User: The target is a DUF695 domain-containing protein from Mucilaginibacter.

Target sequence: MADKLKLDNSWLGGDGMDKTGTTVMVRYRPNLQGFIDSSKYQTRIDLDWLYDDTGDGAYMPSSGEQTGMEELEEALGFTFADDNQSILVFVYTSQGTRRWVWYTQDSHEAEQRMQEVINTFTDFDISITHKEDPEWKEYFGLIERYEDNSTVQ

Starting minibinder: MKFALSEDGKVEVSEEGKRLAEIYAPVAERYKDDEEGIEKLYELLVEKLGDPDEALKIVEMLLRR

A model of the two together, with the target as the first chain:
Amino acid sequence: MADKLKLDNSWLGGDGMDKTGTTVMVRYRPNLQGFIDSSKYQTRIDLDWLYDDTGDGAYMPSSGEQTGMEELEEALGFTFADDNQSILVFVYTSQGTRRWVWYTQDSHEAEQRMQEVINTFTDFDISITHKEDPEWKEYFGLIERYEDNSTVQ
Amino acid sequence: MKFALSEDGKVEVSEEGKRLAEIYAPVAERYKDDEEGIEKLYELLVEKLGDPDEALKIVEMLLRR
């Protein structure tokens, strides 16, 4: 049964504002209970890209940074696709930070794989941190925060 | 799928193609013995470049290591 876990490409979310009027952009994978129940993914990795305020009032990345962020995400997806060593579950963008939230089988190996790709994205402020989260509290907390706010779409 | 070199040796790799090759070099190394993974990388490069011949050239360059 564990060998049949498949990560699909279904995403939910959208652009919107939170309750304070702050512009936010979110996406997350639903339907991950199989991965959670496997108990193989007990460490959360946060990948943060810090971007500058362009002064447009929304505090979203410039088109050039947005292109780089999409390329980084896509390359990281390829580097984990063969074994689902880490899985990307939530992405949010607001207030100068884009954060990709991953759950991993081993944070040391995950960070090594991520750093190899990140090394080609010079001139950007990208960092990796990790924390034990065996109950996936961050994933569910983020979904509750943004799914319960119907204006975040 | 087998990839072949251009006989004339000329490289028509765009600036965008060179950038993508740099980004995907670590990924290609992980997939070099995985035909399905390499085929997916090729398809991604075709989509991004709009040029199947350039995409094939980049995959050949990445696999030559």

Advisor: Every gain, loss or lack of change described here is a computed estimate, as are the structures, and none is a measurement.

User: What happens in the first trial, which takes the binder's Leu20 to Lys in helix 1?

Advisor: The modelled interface is essentially unchanged. Leu20 only grazes the target's Glu71, whereas lysine forms a salt bridge with it, and the binder's Glu16 no longer sits close to that like charge. Both changes look favorable, so the contacts don't explain the lack of a gain. The starting design remains the reference, the best so far, on which the next trial is built.

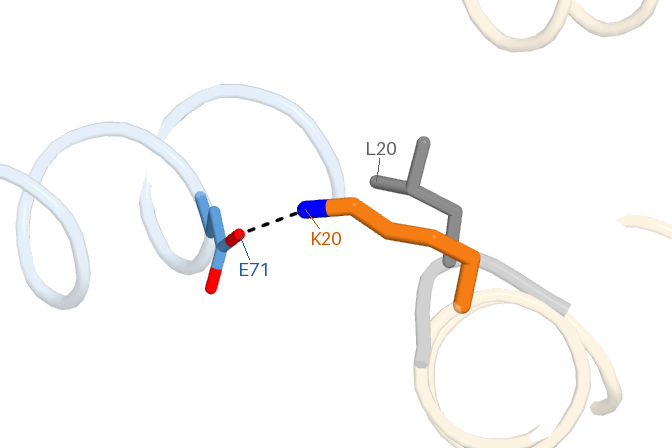
Leu20 to Lys beside the target's Glu71, with the old side chain in gray, the new one in orange and target residues in blue. Each close-up shows one of several predicted models, with close polar atoms joined by dashes; some don't hold up in repeat predictions, and the text doesn't count them.

User: How about Ile23 to Phe, in the same helix?

Advisor: This design ranks lower. Ile23 rests against the target's Phe121, and with phenylalanine in its place the binder has no reliably predicted position on the target. Both side chains are hydrophobic, so the likely problem is shape, with a rigid ring taking more room than the site offers. Isoleucine stays.

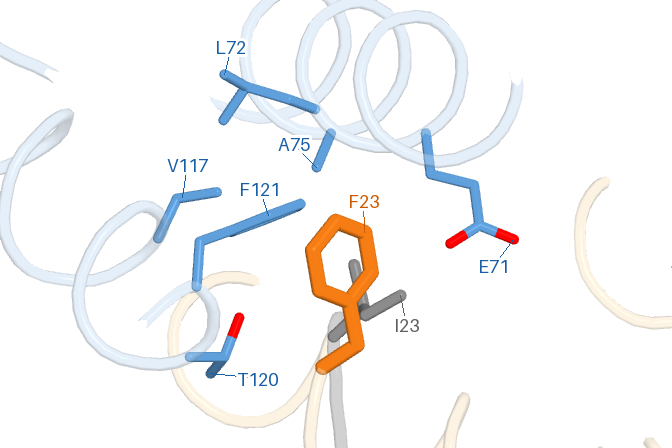
Ile23 to Phe among the target's Glu71, Leu72, Ala75, Val117, Thr120 and Phe121.

User: And Arg30 to Ala, further along helix 1?

Advisor: The modelled interaction gets weaker. Arg30 lies against the target's Arg113, so removing it might seem to relieve a repulsion, but the alanine variant cannot be placed with confidence. Arginines can stack through their flat ends, and that packing may be worth more than the like charges cost. The reference keeps Arg30.

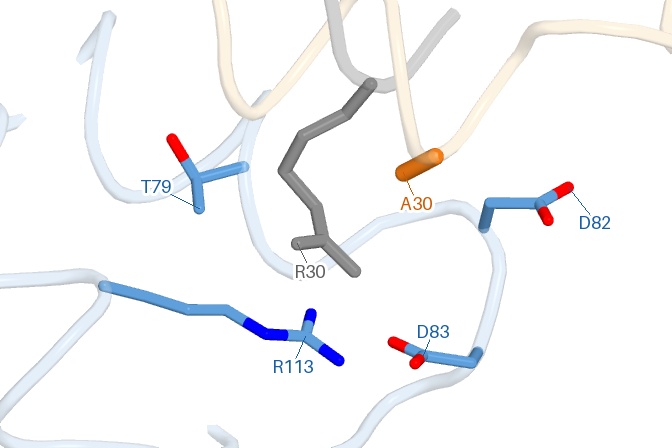
Arg30 to Ala, with the target's Thr79, Asp82, Asp83 and Arg113.

User: What comes of pairing Leu44 to Phe in helix 2 with Ile58 to Val in helix 3?

Advisor: The modelled interface improves, and this design becomes the reference. Phe44 covers the same target residues as the leucine, Glu74 and Phe78, while position 58 has no lasting target contact before or after. The binder's Tyr24 and Arg30 gain hydrogen bonds to the target backbone at Ala75 and Thr79, respectively. Its Lys40 stops packing against Phe78, and its Glu16 is no longer near Glu71. An aromatic ring plausibly suits Phe78, but neither replacement is tested alone, so the credit belongs to the pair.

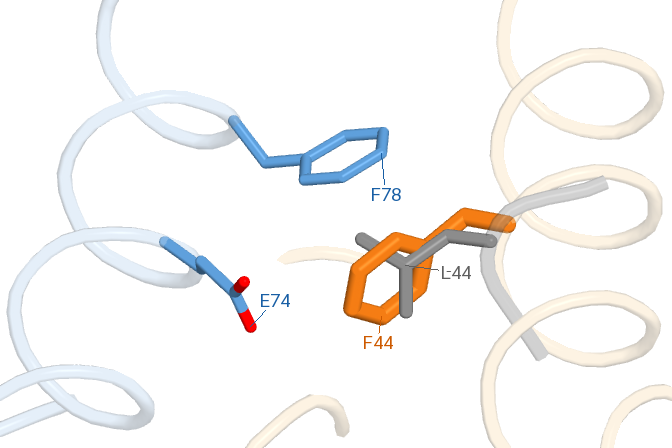
Leu44 to Phe next to the target's Glu74 and Phe78.

User: What about Glu22 to Asp together with Tyr31 to Asp, both in helix 1?

Advisor: The pair ranks lower and is not kept. Glu22 only brushes the target's Thr120, but Tyr31 lies against the target's Phe78 and Asp82 and hydrogen-bonds to the backbone of Phe78. The variant's placement is uncertain. Trading that ring for a short acid near Asp82 seems the likelier cause, though this trial cannot separate the replacements.

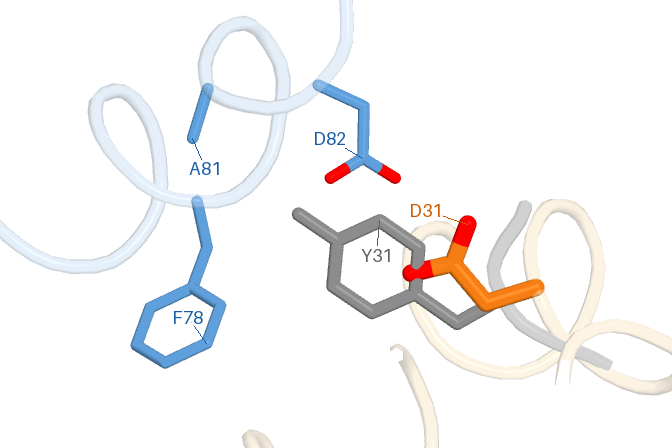
Tyr31 to Asp, with the target's Phe78, Ala81 and Asp82.

User: How does Ile23 to Phe fare on the current reference?

Advisor: The modelled interface deteriorates sharply. Here Ile23 touches the target's Glu71 as well as Phe121, and phenylalanine again leaves no dependable binding arrangement. A loss on both backgrounds supports the idea that this site fits a compact, branched side chain better than a ring. The reference stands.

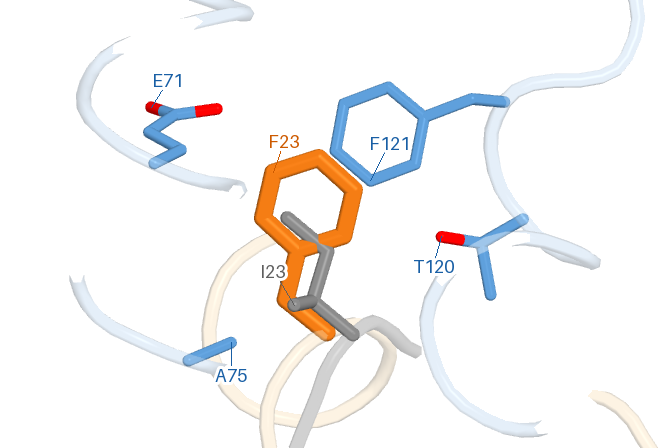
Ile23 to Phe, with the target's Glu71, Ala75, Thr120 and Phe121.

User: Suppose helix 1 takes Arg19 to Leu along with Arg30 to Pro?

Advisor: That design ranks far lower and is dropped. In the reference, Arg19 forms a salt bridge with the target's Glu71 and a hydrogen bond to the backbone of Thr120. Arg30 bonds to the target backbone at Thr79, pairs with Asp83 and leans on Arg113. Neither new side chain can supply those polar contacts, and proline may also distort the helix. The variant has no convincing placement, and each replacement's share of the loss is unknown.

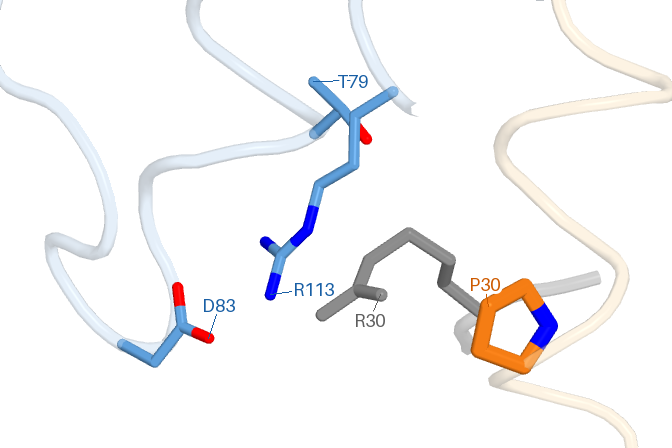
Arg30 to Pro near the target's Thr79, Asp83 and Arg113.

User: What does Lys40 to Leu do in helix 2?

Advisor: The ranking stays about level. Lysine and leucine alike make only glancing contact with the target's Phe78, and the binder's Phe44 loses its packing against Glu74. Position 40 seems too peripheral for a more hydrophobic side chain to help. The reference keeps its lysine.

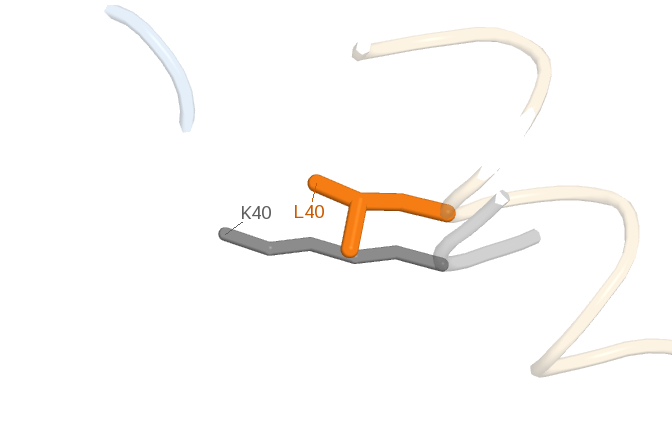
Lys40 to Leu, with no target residue near enough to be drawn.

User: And Asp34 to Asn, in the loop after helix 1?

Advisor: The modelled interaction gets much stronger, making this the new reference. Asp34 holds a negative charge close to the target's Asp82. Asparagine is nearly the same size but neutral, and it touches Asp82 only lightly. No new bond appears, so the gain probably comes from relieving the repulsion.

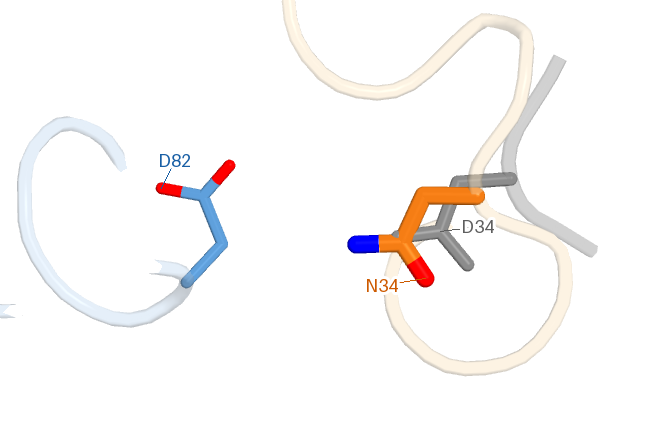
Asp34 to Asn beside the target's Asp82.

User: What follows from Glu16 to Lys, early in helix 1?

Advisor: The design ranks higher and takes over as the reference. Neither side chain keeps a consistent contact with the target, and the binder's Arg19 even loses its salt bridge to the target's Glu71, so direct contacts don't account for the gain. One possibility is that a positive charge suits this acidic stretch of the target at longer range.

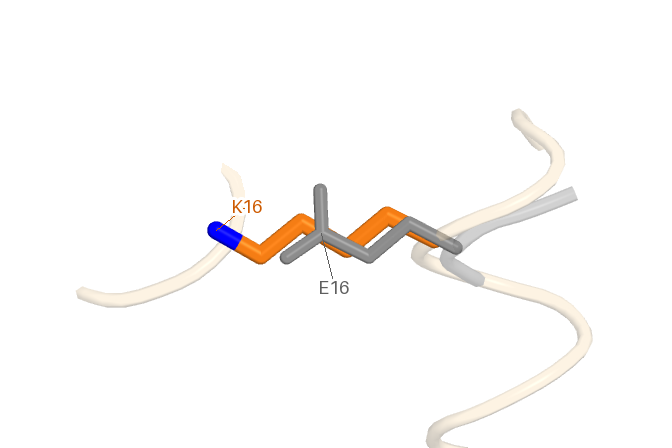
Lys replacing Glu16, with no target residue close enough to show.

User: How about Lys48 to Leu, in helix 2?

Advisor: The modelled interface deteriorates. Lys48 forms a salt bridge with the target's Glu74, while the shorter, uncharged leucine has no persistent target contact. The lost charge pairing is the natural explanation, and Lys48 is retained.

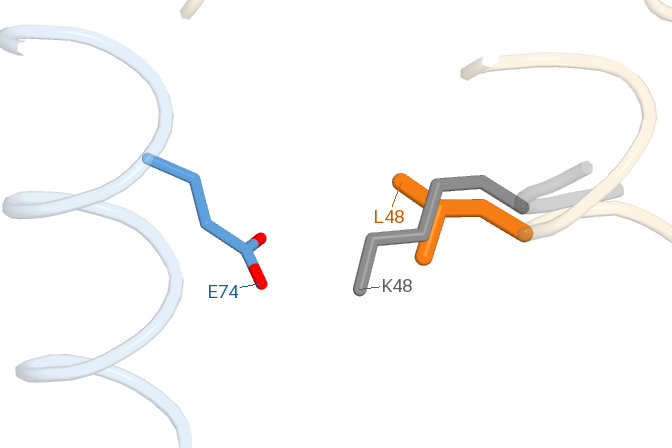
Lys48 to Leu, with the target's Glu74.

User: What does Arg19 to Leu do on its own?

Advisor: It makes the modelled interaction weaker. In this reference, Arg19 hydrogen-bonds to the backbone of the target's Thr120. Leucine cannot make that bond and merely skims the target's Glu71. The binder's Glu22 also loses its packing on Thr120, and its Ile23 no longer rests on Glu71, which suggests that the arginine steadies this part of the helix against the target. Arg19 stays.

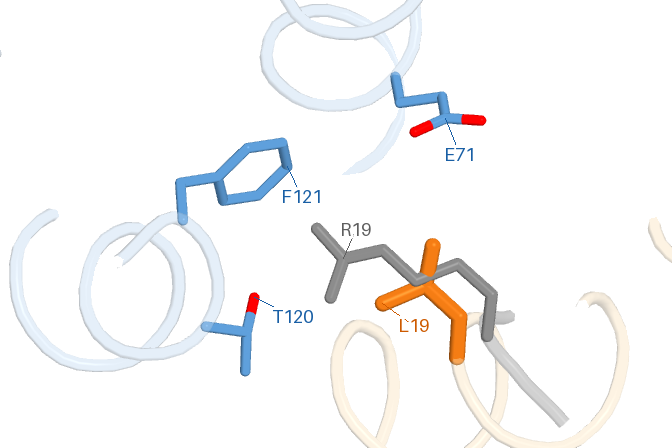
Arg19 to Leu near the target's Glu71, Thr120 and Phe121.

User: And Tyr24 to Lys, in the middle of helix 1?

Advisor: The ranking falls steeply. Tyr24 sits against the target's Ala75 and Phe78 and hydrogen-bonds to the backbone of Ala75. With lysine, the prediction finds no trustworthy arrangement of the complex. A flexible, charged chain is probably a poor substitute for a ring that covers a nonpolar patch and carries a hydroxyl. The reference is unchanged.

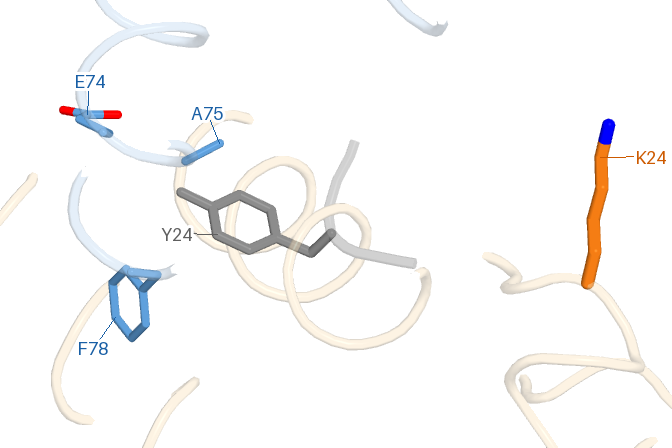
Tyr24 to Lys, with the variant laid onto the earlier design's pose beside the target's Glu74, Ala75 and Phe78.

User: What happens with Tyr31 to Gln?

Advisor: The modelled interface deteriorates, so tyrosine stays. Glutamine makes only faint contact with the target's Phe78 and Asp82, where tyrosine packs against both, and the hydrogen bond to the Phe78 backbone disappears. Since even a neutral polar side chain falls short, the ring and its reach seem to matter. That also fits the earlier loss in the pair containing Asp31.

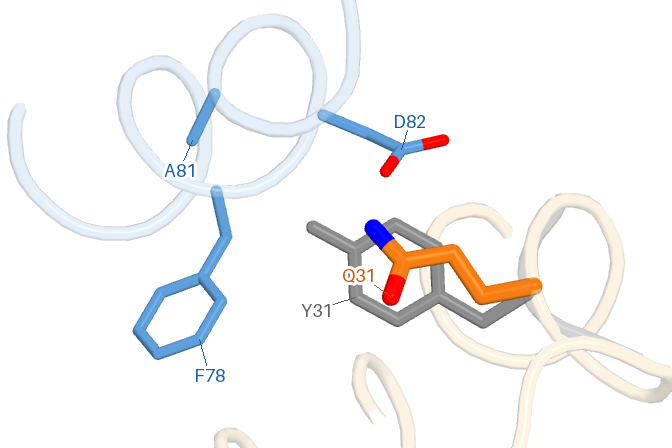
Tyr31 to Gln, with the target's Phe78, Ala81 and Asp82.

User: What if the binder's Arg19 goes to Glu?

Advisor: That ranks lower and is set aside. The hydrogen bond to the target's Thr120 backbone is gone, glutamate finds no stable contact, and the binder's Glu22 again comes off Thr120. An acid may be unwelcome near the target's Glu71, but neutral leucine also loses ground here. The shared explanation is probably the absence of arginine's long, hydrogen-bond-donating side chain.

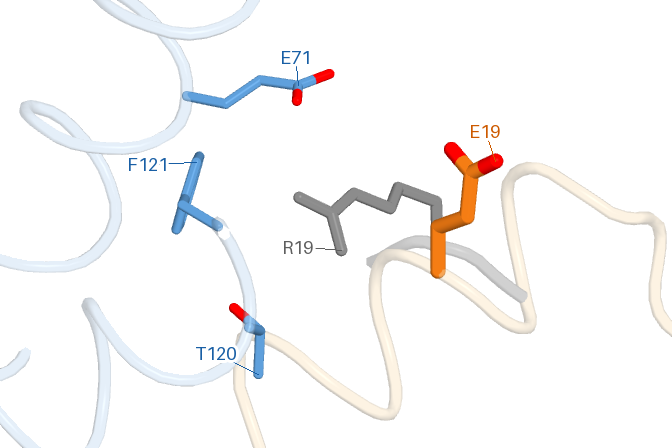
Arg19 to Glu near the target's Glu71, Thr120 and Phe121.

User: And Pro26 to Asp combined with Val27 to Phe, in helix 1?

Advisor: The modelled interaction gets much weaker, and the pair is rejected. Pro26 nestles against the target's Glu116 and Val117. Aspartate keeps only the Glu116 contact and brings a like charge to it. Phe27 touches the target's Phe78 as valine does, but the binder's Tyr31 loses its packing and hydrogen bond there, and its Phe44 comes off Glu74. Repulsion at 26, crowding at 27 or both could be responsible.

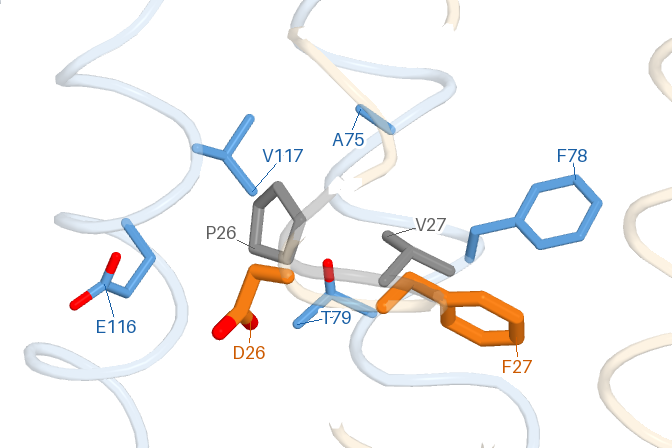
Pro26 to Asp and Val27 to Phe, with the target's Ala75, Phe78, Thr79, Glu116 and Val117.

User: Which design comes out best overall?

Advisor: The one carrying Glu16 to Lys, Asp34 to Asn, Leu44 to Phe and Ile58 to Val. It ranks far higher than the start, and its interface is predicted with confidence.

Final sequence: MKFALSEDGKVEVSEKGKRLAEIYAPVAERYKDNEEGIEKLYEFLVEKLGDPDEALKVVEMLLRR

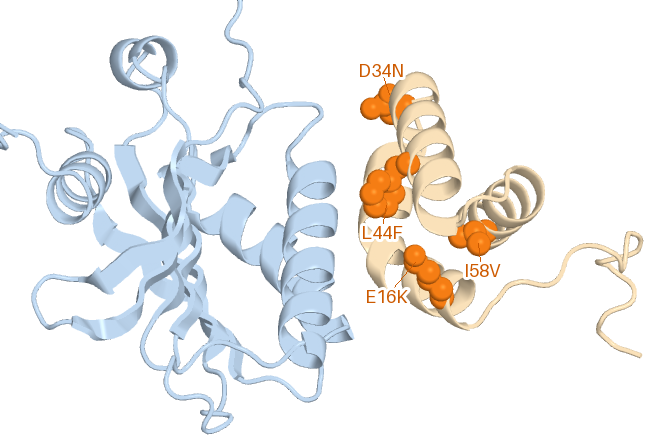
The whole final complex, with the target in pale blue, the binder in pale orange and the side chains that differ from the start as orange spheres.

User: What does this target want from a binder?

Advisor: The predictions favor a nonpolar cluster around the target's Phe78, formed by the binder's Tyr24, Val27, Tyr31, Leu41 and Phe44. Tyrosine suits 24 and 31, where it both packs and hydrogen-bonds to the target backbone. Phe44 is supported only together with Val58, and Leu41 is untested. Nearby, the binder's compact Ile23 fits against the target's Phe121, and its Pro26 against Glu116 and Val117.

Around that core, the predictions favor long, basic side chains on the binder: Arg19 reaching the target's Thr120 backbone, Arg30 lying against Arg113 and Lys48 pairing with Glu74. They also prefer neutral asparagine to aspartate at binder position 34, near the target's Asp82, and lysine to glutamate at 16.

They argue against phenylalanine at binder position 23, trading either interface tyrosine for a nonaromatic polar residue, stripping those basic side chains, and placing acids beside the target's acids. An added salt bridge at 20 or a more hydrophobic side chain at 40 brings no predicted benefit.